The target is the bacterial Phenazine biosynthesis protein PhzF like: MDYYAPSENEIASFLGINQAHIDTKKYAARLVSCDVPYLIVPVYYYETVRNATFNFAAWSQSIAPQTAAQEILIVSPKTPYQDSDFAARLVGPNIGAHEDPPVGSAIPALAAYLCSFEHMQKGTYTFAVQRGDDKMRRSILNLEMDHKGEDTLNLRVGGEAVMVAEGTIFIPQS

The starting design is a 71-residue minibinder: SNYLILKFKLERLPEDGVYRLILEDEKGEINWSGEFMKEREGRIYPLYASPGLKNSPHREEIYRQIAEILS

Co-folded model of the target and the binder:
Amino acid sequence: MDYYAPSENEIASFLGINQAHIDTKKYAARLVSCDVPYLIVPVYYYETVRNATFNFAAWSQSIAPQTAAQEILIVSPKTPYQDSDFAARLVGPNIGAHEDPPVGSAIPALAAYLCSFEHMQKGTYTFAVQRGDDKMRRSILNLEMDHKGEDTLNLRVGGEAVMVAEGTIFIPQS
Amino acid sequence: SNYLILKFKLERLPEDGVYRLILEDEKGEINWSGEFMKEREGRIYPLYASPGLKNSPHREEIYRQIAEILS
């Protein structure tokens, strides 16, 4: 984990959110990398996750471009749904005009992020991470992790995967 | 032969429109994987690719053929 995340003021500016909505009590914004680096921004409110924007000009003027993390995962432990533990949304300079994009690639980083806090006890956890909403392809990914300390995090990202096709393709080599 | 022959498996993942692709050759020397989103116009938006697939000169043609299979 890296403590050189952009300031809350910079984050609020490039996400178009109220700085007071950034959780600085239970969590903190952090740069986290498993395979792919992310800036993870914890917020108190579900609506902050859904209403965030991405201001490229503000982002480019912050320290964020100097970090390895080009994508930002906004996460809240508050959701209006009983079947999810977190709401998450991915934004960033390379997301462009895509609809509420998939967050699956960031889930390993979220697991490491959660385990980086002293208040997270060792043990086995299952968390339901929601992306989207009723009008935007709402989906739930199940994160299962064994928190055994910094060096021994085992994780599974689950959900129903359905085989839809198999076969053989022929790729021309010229 | 002027063809690379790949066996594929294609799974739909829990996030709407997201798929996992697994590719192997006949000799078992290739074992590539990737995840992508199928956009409404049929285009593949890559999300993840294992190093072999990521660096393959055939990546775009592989995705083009997979998109046809999904259409």

All structures and binding effects here are computed, not measured.

How does E11->F, in the binder's first strand, compare with the starting design? It probably outperforms it. Glutamate rests against target M163 alone, whereas phenylalanine also reaches A161 and V162. An aromatic ring plausibly suits this nonpolar stretch, even though binder D16 loses its salt bridge to target R137. This variant becomes the template, the best design so far, on which the next substitution is made.

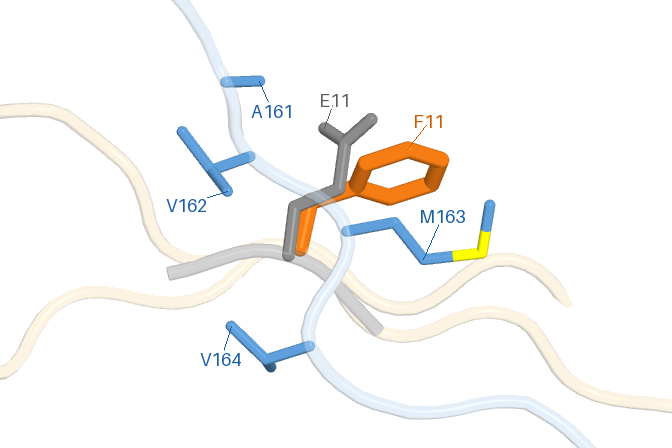
E11->F, with the old side chain gray, the new one orange, and target A161, V162, M163 and V164 blue. Dashes in these pictures mark polar contacts in a single prediction; the description keeps to bonds found in a majority of the models.

What does R40->K do to the interaction? It is predicted to loosen it. In the template, this loop arginine forms a salt bridge with target E99, while lysine finds no lasting partner. Both are positive, so arginine's reach or its broad guanidinium group may be what matters. R40 stays.

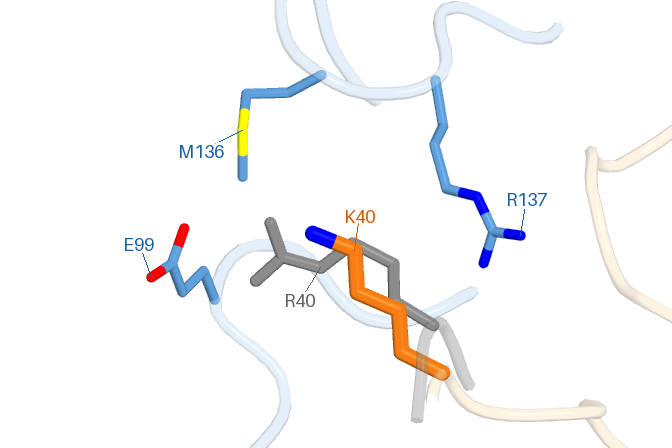
R40->K near target E99, M136 and R137.

How would binding shift if the binder took on L23->I? It would probably not shift. Leucine in the second strand only grazes target I169, and isoleucine makes no stable contact, so there seems little to lose. Binder L6 picks up target I171 without evident benefit, and the template is unchanged.

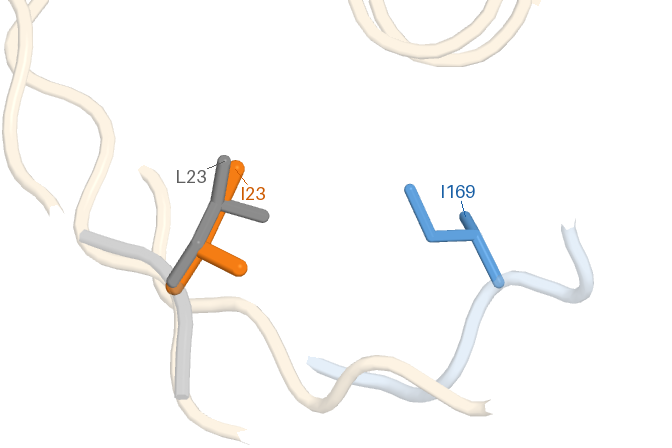
L23->I beside target I169.

Is the H58->Y variant an improvement over the template? No, it is predicted to be on par. Histidine in the second helix lies against target I171. Tyrosine keeps that contact and adds packing and a hydrogen bond with target Q173, but the additions bring no clear advantage. H58 is retained.

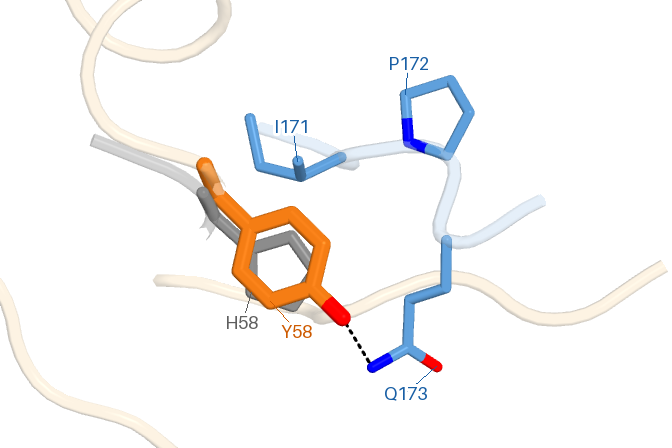
H58->Y with target I171, P172 and Q173.

Before E39->A goes on an order sheet, does it hurt binding? Yes, predicted binding suffers. This third-strand glutamate hydrogen-bonds to target H98, while alanine merely brushes target R137. Binder D16 trades a backbone hydrogen bond to R137 for a salt bridge, and binder R40 comes near that same positive residue. Lost hydrogen bonds and charge repulsion could both contribute, and E39 stays.

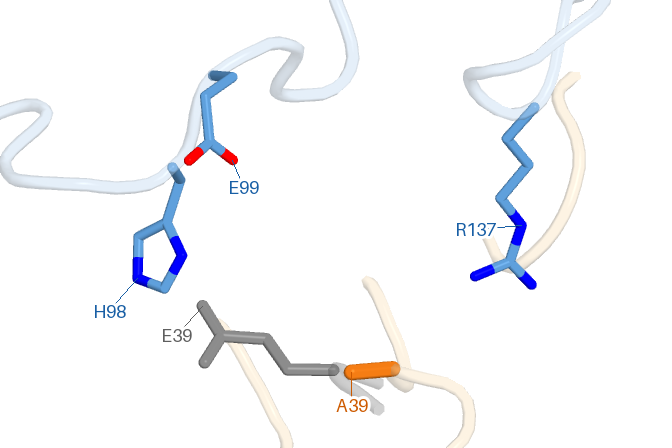
E39->A near target H98, E99 and R137.

Does R43->K help, hurt or make no difference? It is computed to be neutral. Neither side chain holds a contact with the target from this fourth-strand position, and the charge is conserved. The template keeps R43.

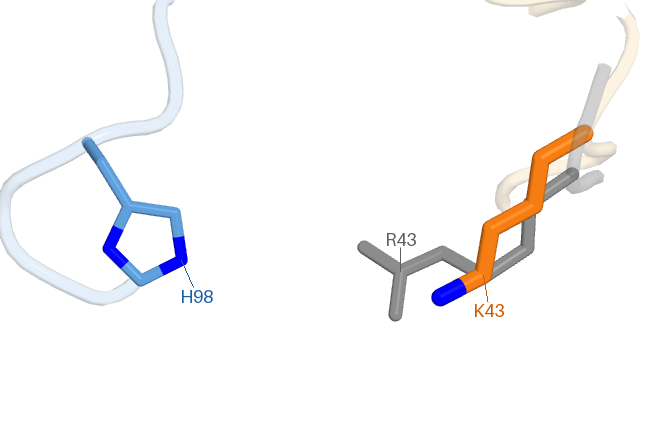
R43->K with target H98.

How does F8->Q fare against the template? It probably underperforms. From the first strand, phenylalanine lies along target residues A165 through I169. Glutamine preserves the backbone pairing with G167 but touches only E166 and G167, suggesting that the ring's broad coverage matters beyond the pairing. F8 remains.

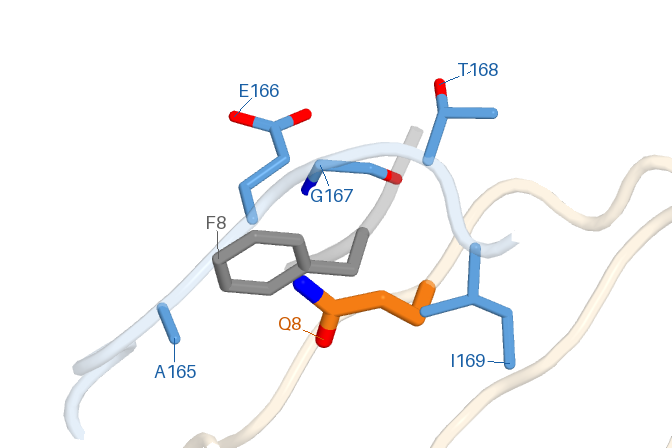
F8->Q along target A165 through I169.

What effect does L47->M have on the interaction? The modelled interaction loosens. Both leucine and methionine sit against target P102 from the fourth strand, so the contacts do not explain the difference. The substitution is dropped.

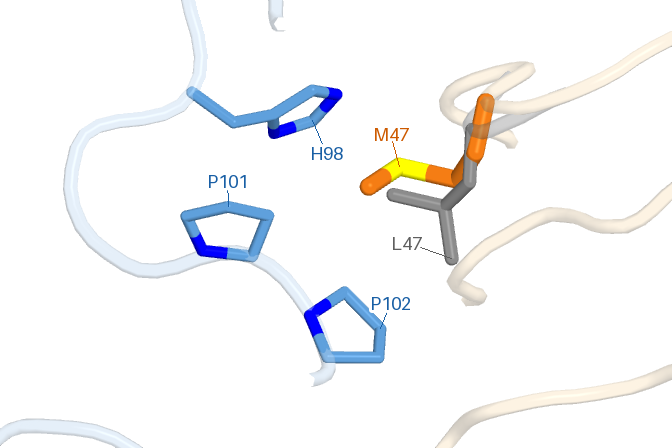
L47->M near target H98, P101 and P102, with the old binder laid onto the new pose.

How would binding respond to R12->L? It would probably strengthen greatly. Leucine keeps this first-strand position's backbone pairing with target V162 and gives up arginine's contact with V164, so the benefit seems to arise in the following loop. There, binder L13 moves from target A161 to P102, binder P14 meets target E160, and binder D16 pairs its backbone with target I140. This new seating may outweigh the loss of binder E15's salt bridge to target R131. The variant, carrying F11 and L12, becomes the template.

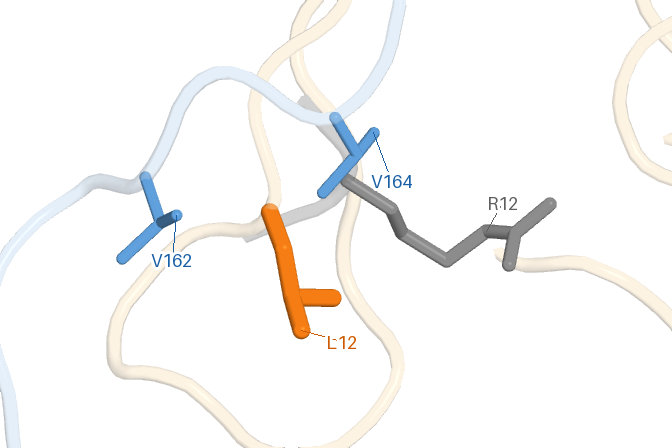
R12->L beside target V162 and V164.

Does M37->A improve on the template? No, it is predicted to be a long step backward. Methionine in the third strand spans target R137, R138 and S139, whereas alanine touches P102 instead. The binder's loop also loses its L13 contact with target P102 and its D16 hydrogen bonds to target I140, so the long side chain may help hold that arrangement. M37 stays.

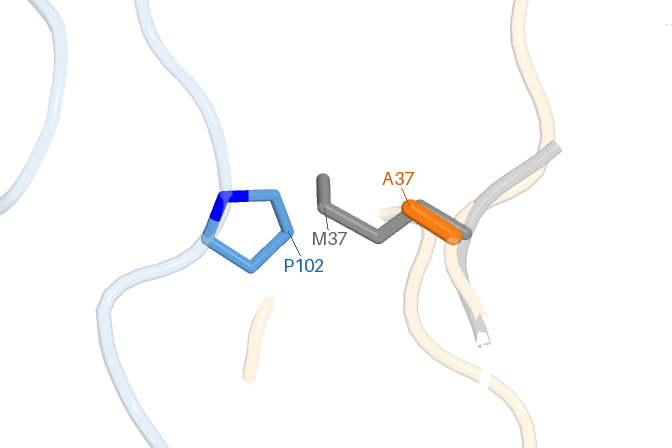
M37->A with target P102, the old binder superimposed on the new pose.

Would ordering the binder with L4->F cost any binding? Yes, binding is expected to suffer badly. Phenylalanine keeps this first-strand leucine's backbone pairing with target I171 and contact with Q173, and adds packing on I171. However, binder Y3 loses its backbone hydrogen bond to Q173, and binder D16 loses part of its hold on target I140. The larger ring may disturb the strand's seating, and the template keeps L4.

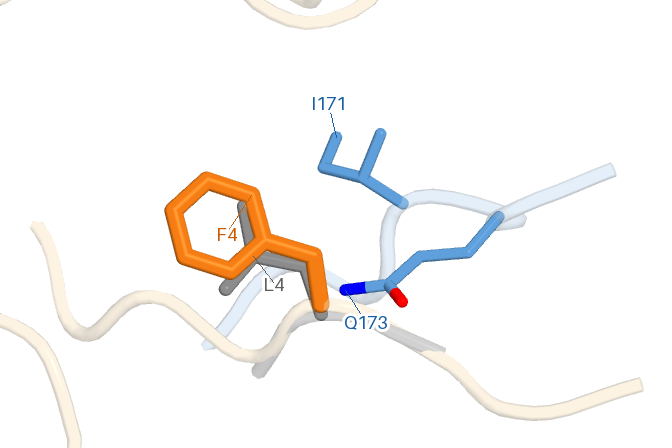
L4->F beside target I171 and Q173.

Is L10->M helpful, harmful or neutral? It is predicted to be very harmful. Methionine retains the first strand's backbone bonds to target V164 and A165, and packs against both where leucine covers only A165. The cost may lie farther away, since binder L13 leaves target P102 and binder D16 loses its hydrogen bonds to target I140. L10 remains.

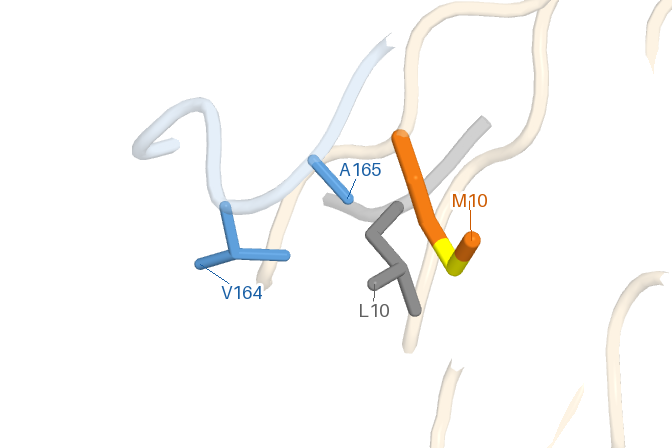
L10->M against target V164 and A165.

How does D16->S measure up to the template? It probably falls far short. This loop aspartate packs against target I140 and hydrogen-bonds to its backbone through both main chain and side chain. Serine touches target L141 instead, the binder shifts its pose, and its L13 and P14 change partners. Aspartate appears to anchor the loop and is retained.

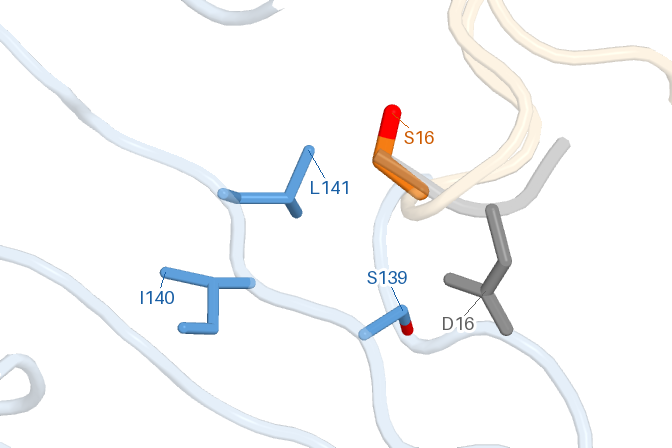
D16->S near target S139, I140 and L141, with the old binder overlaid on the new pose.

What does F8->I do to the interaction? It is predicted to loosen it sharply. Isoleucine keeps the backbone pairing but covers only target G167 and I169 out of the ring's A165 to I169 footprint, and binder D16 loses its bonds to target I140. Together with the glutamine trial, this suggests that the site needs breadth as well as nonpolar character. F8 stays.

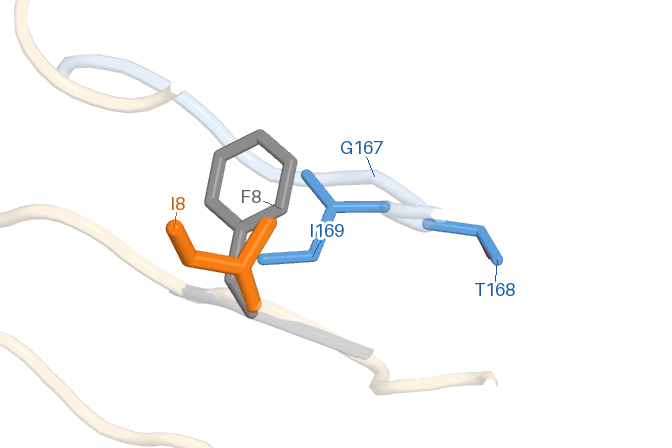
F8->I with target G167, T168 and I169, the old binder laid onto the new pose.

How would binding change with M37->I? It would likely weaken a great deal. Isoleucine only skims target R137, where methionine covers R137 through S139, and binder D16 comes away from target I140. A shorter, branched side chain apparently cannot replace methionine's flexible reach. The template stands.

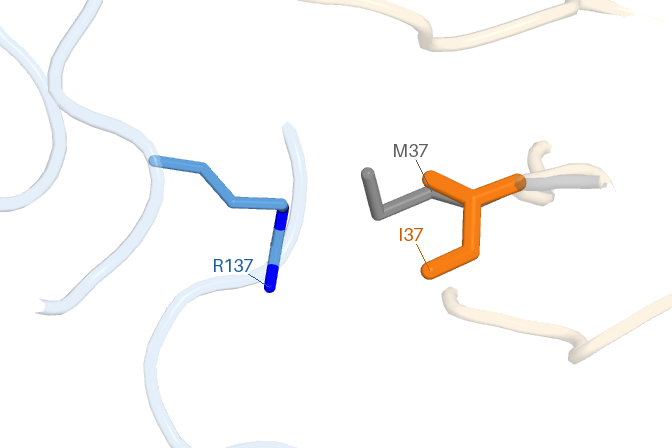
M37->I beside target R137, with the old binder superimposed on the new pose.

Is the M37->E variant an advance on the template? No, it is a large predicted setback. Glutamate exchanges the packing along target R137 through S139 for a salt bridge with R131, and the binder's L13 and D16 anchors slip. Since alanine and isoleucine also fare poorly, the position seems to need both length and hydrophobicity. M37 is kept.

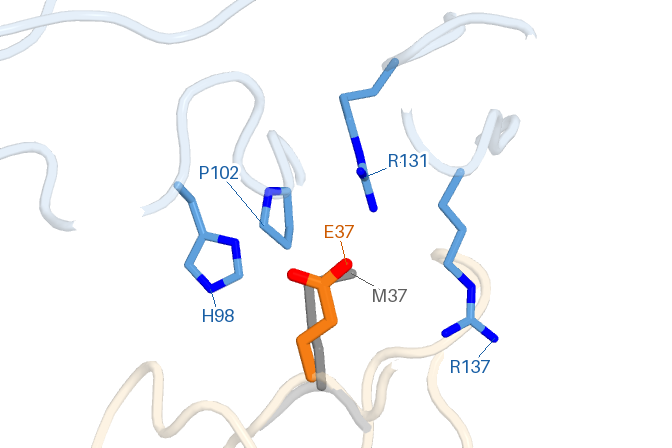
M37->E among target H98, P102, R131 and R137, with the old binder overlaid on the new pose.

If L6->S went on the order sheet, would binding suffer? No, it is predicted to be essentially neutral. Serine loses this first-strand leucine's packing on target I169 but preserves the backbone pairing. Binder L23 now reaches I169, which may compensate. The substitution is not carried forward.

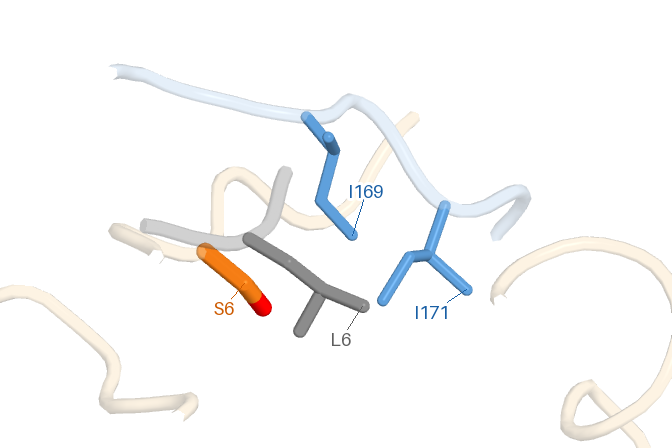
L6->S near target I169 and I171.

Does L47->N help, hurt or leave binding alone? It is computed to hurt severely. In this template, leucine pairs its backbone with target D100 and lies against P102 and R131. Asparagine keeps only P102, and the binder's L13 and D16 anchors are lost. Methionine also did worse on an earlier template, so leucine's shape may count along with its nonpolar character. L47 stays.

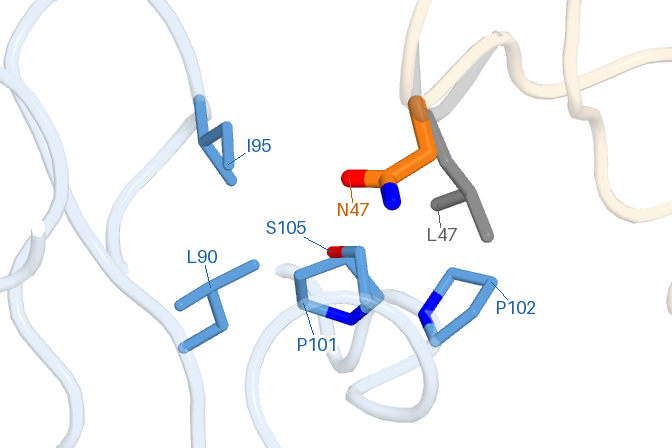
L47->N among target L90, I95, P101, P102 and S105, with the old binder laid onto the new pose.

The best design carries E11->F and R12->L, has a confidently modelled interface, and is predicted to bind far better than the start: SNYLILKFKLFLLPEDGVYRLILEDEKGEINWSGEFMKEREGRIYPLYASPGLKNSPHREEIYRQIAEILS

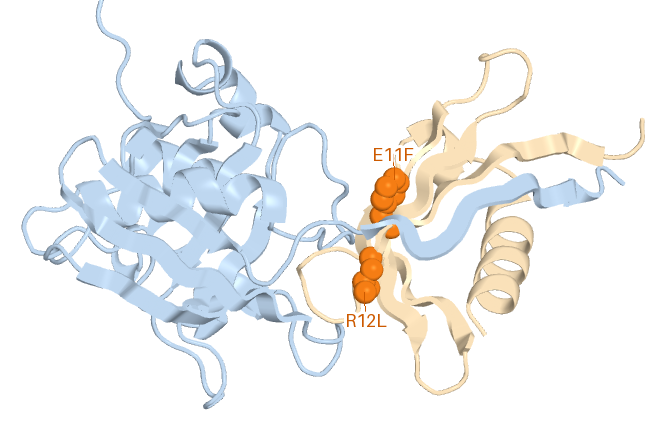
The final complex, with the target pale blue, the binder pale orange, and binder F11 and L12 as orange spheres.

For this target, the predictions favor a binder strand whose backbone pairs along target V162 to Q173. On that strand, they prefer phenylalanine at positions 8 and 11 and leucine at 4, 10 and 12, while position 6 tolerates serine. They also favor a following loop with binder L13 on target P102 and binder D16 bonded to target I140. Every large setback weakens that I140 contact, although this association does not prove a cause.

Elsewhere on the binder, the predictions favor a long, nonpolar methionine at 37 and leucine at 47, with E39 preferred to alanine and R40 to lysine. The substitutions tried at 23, 43 and 58 matter little. The changes to avoid are removing the ring at 8, enlarging 4, putting methionine at 10 or 47, shortening 16 or 37, and making 37 or 47 polar, even when the new side chain gains a contact of its own.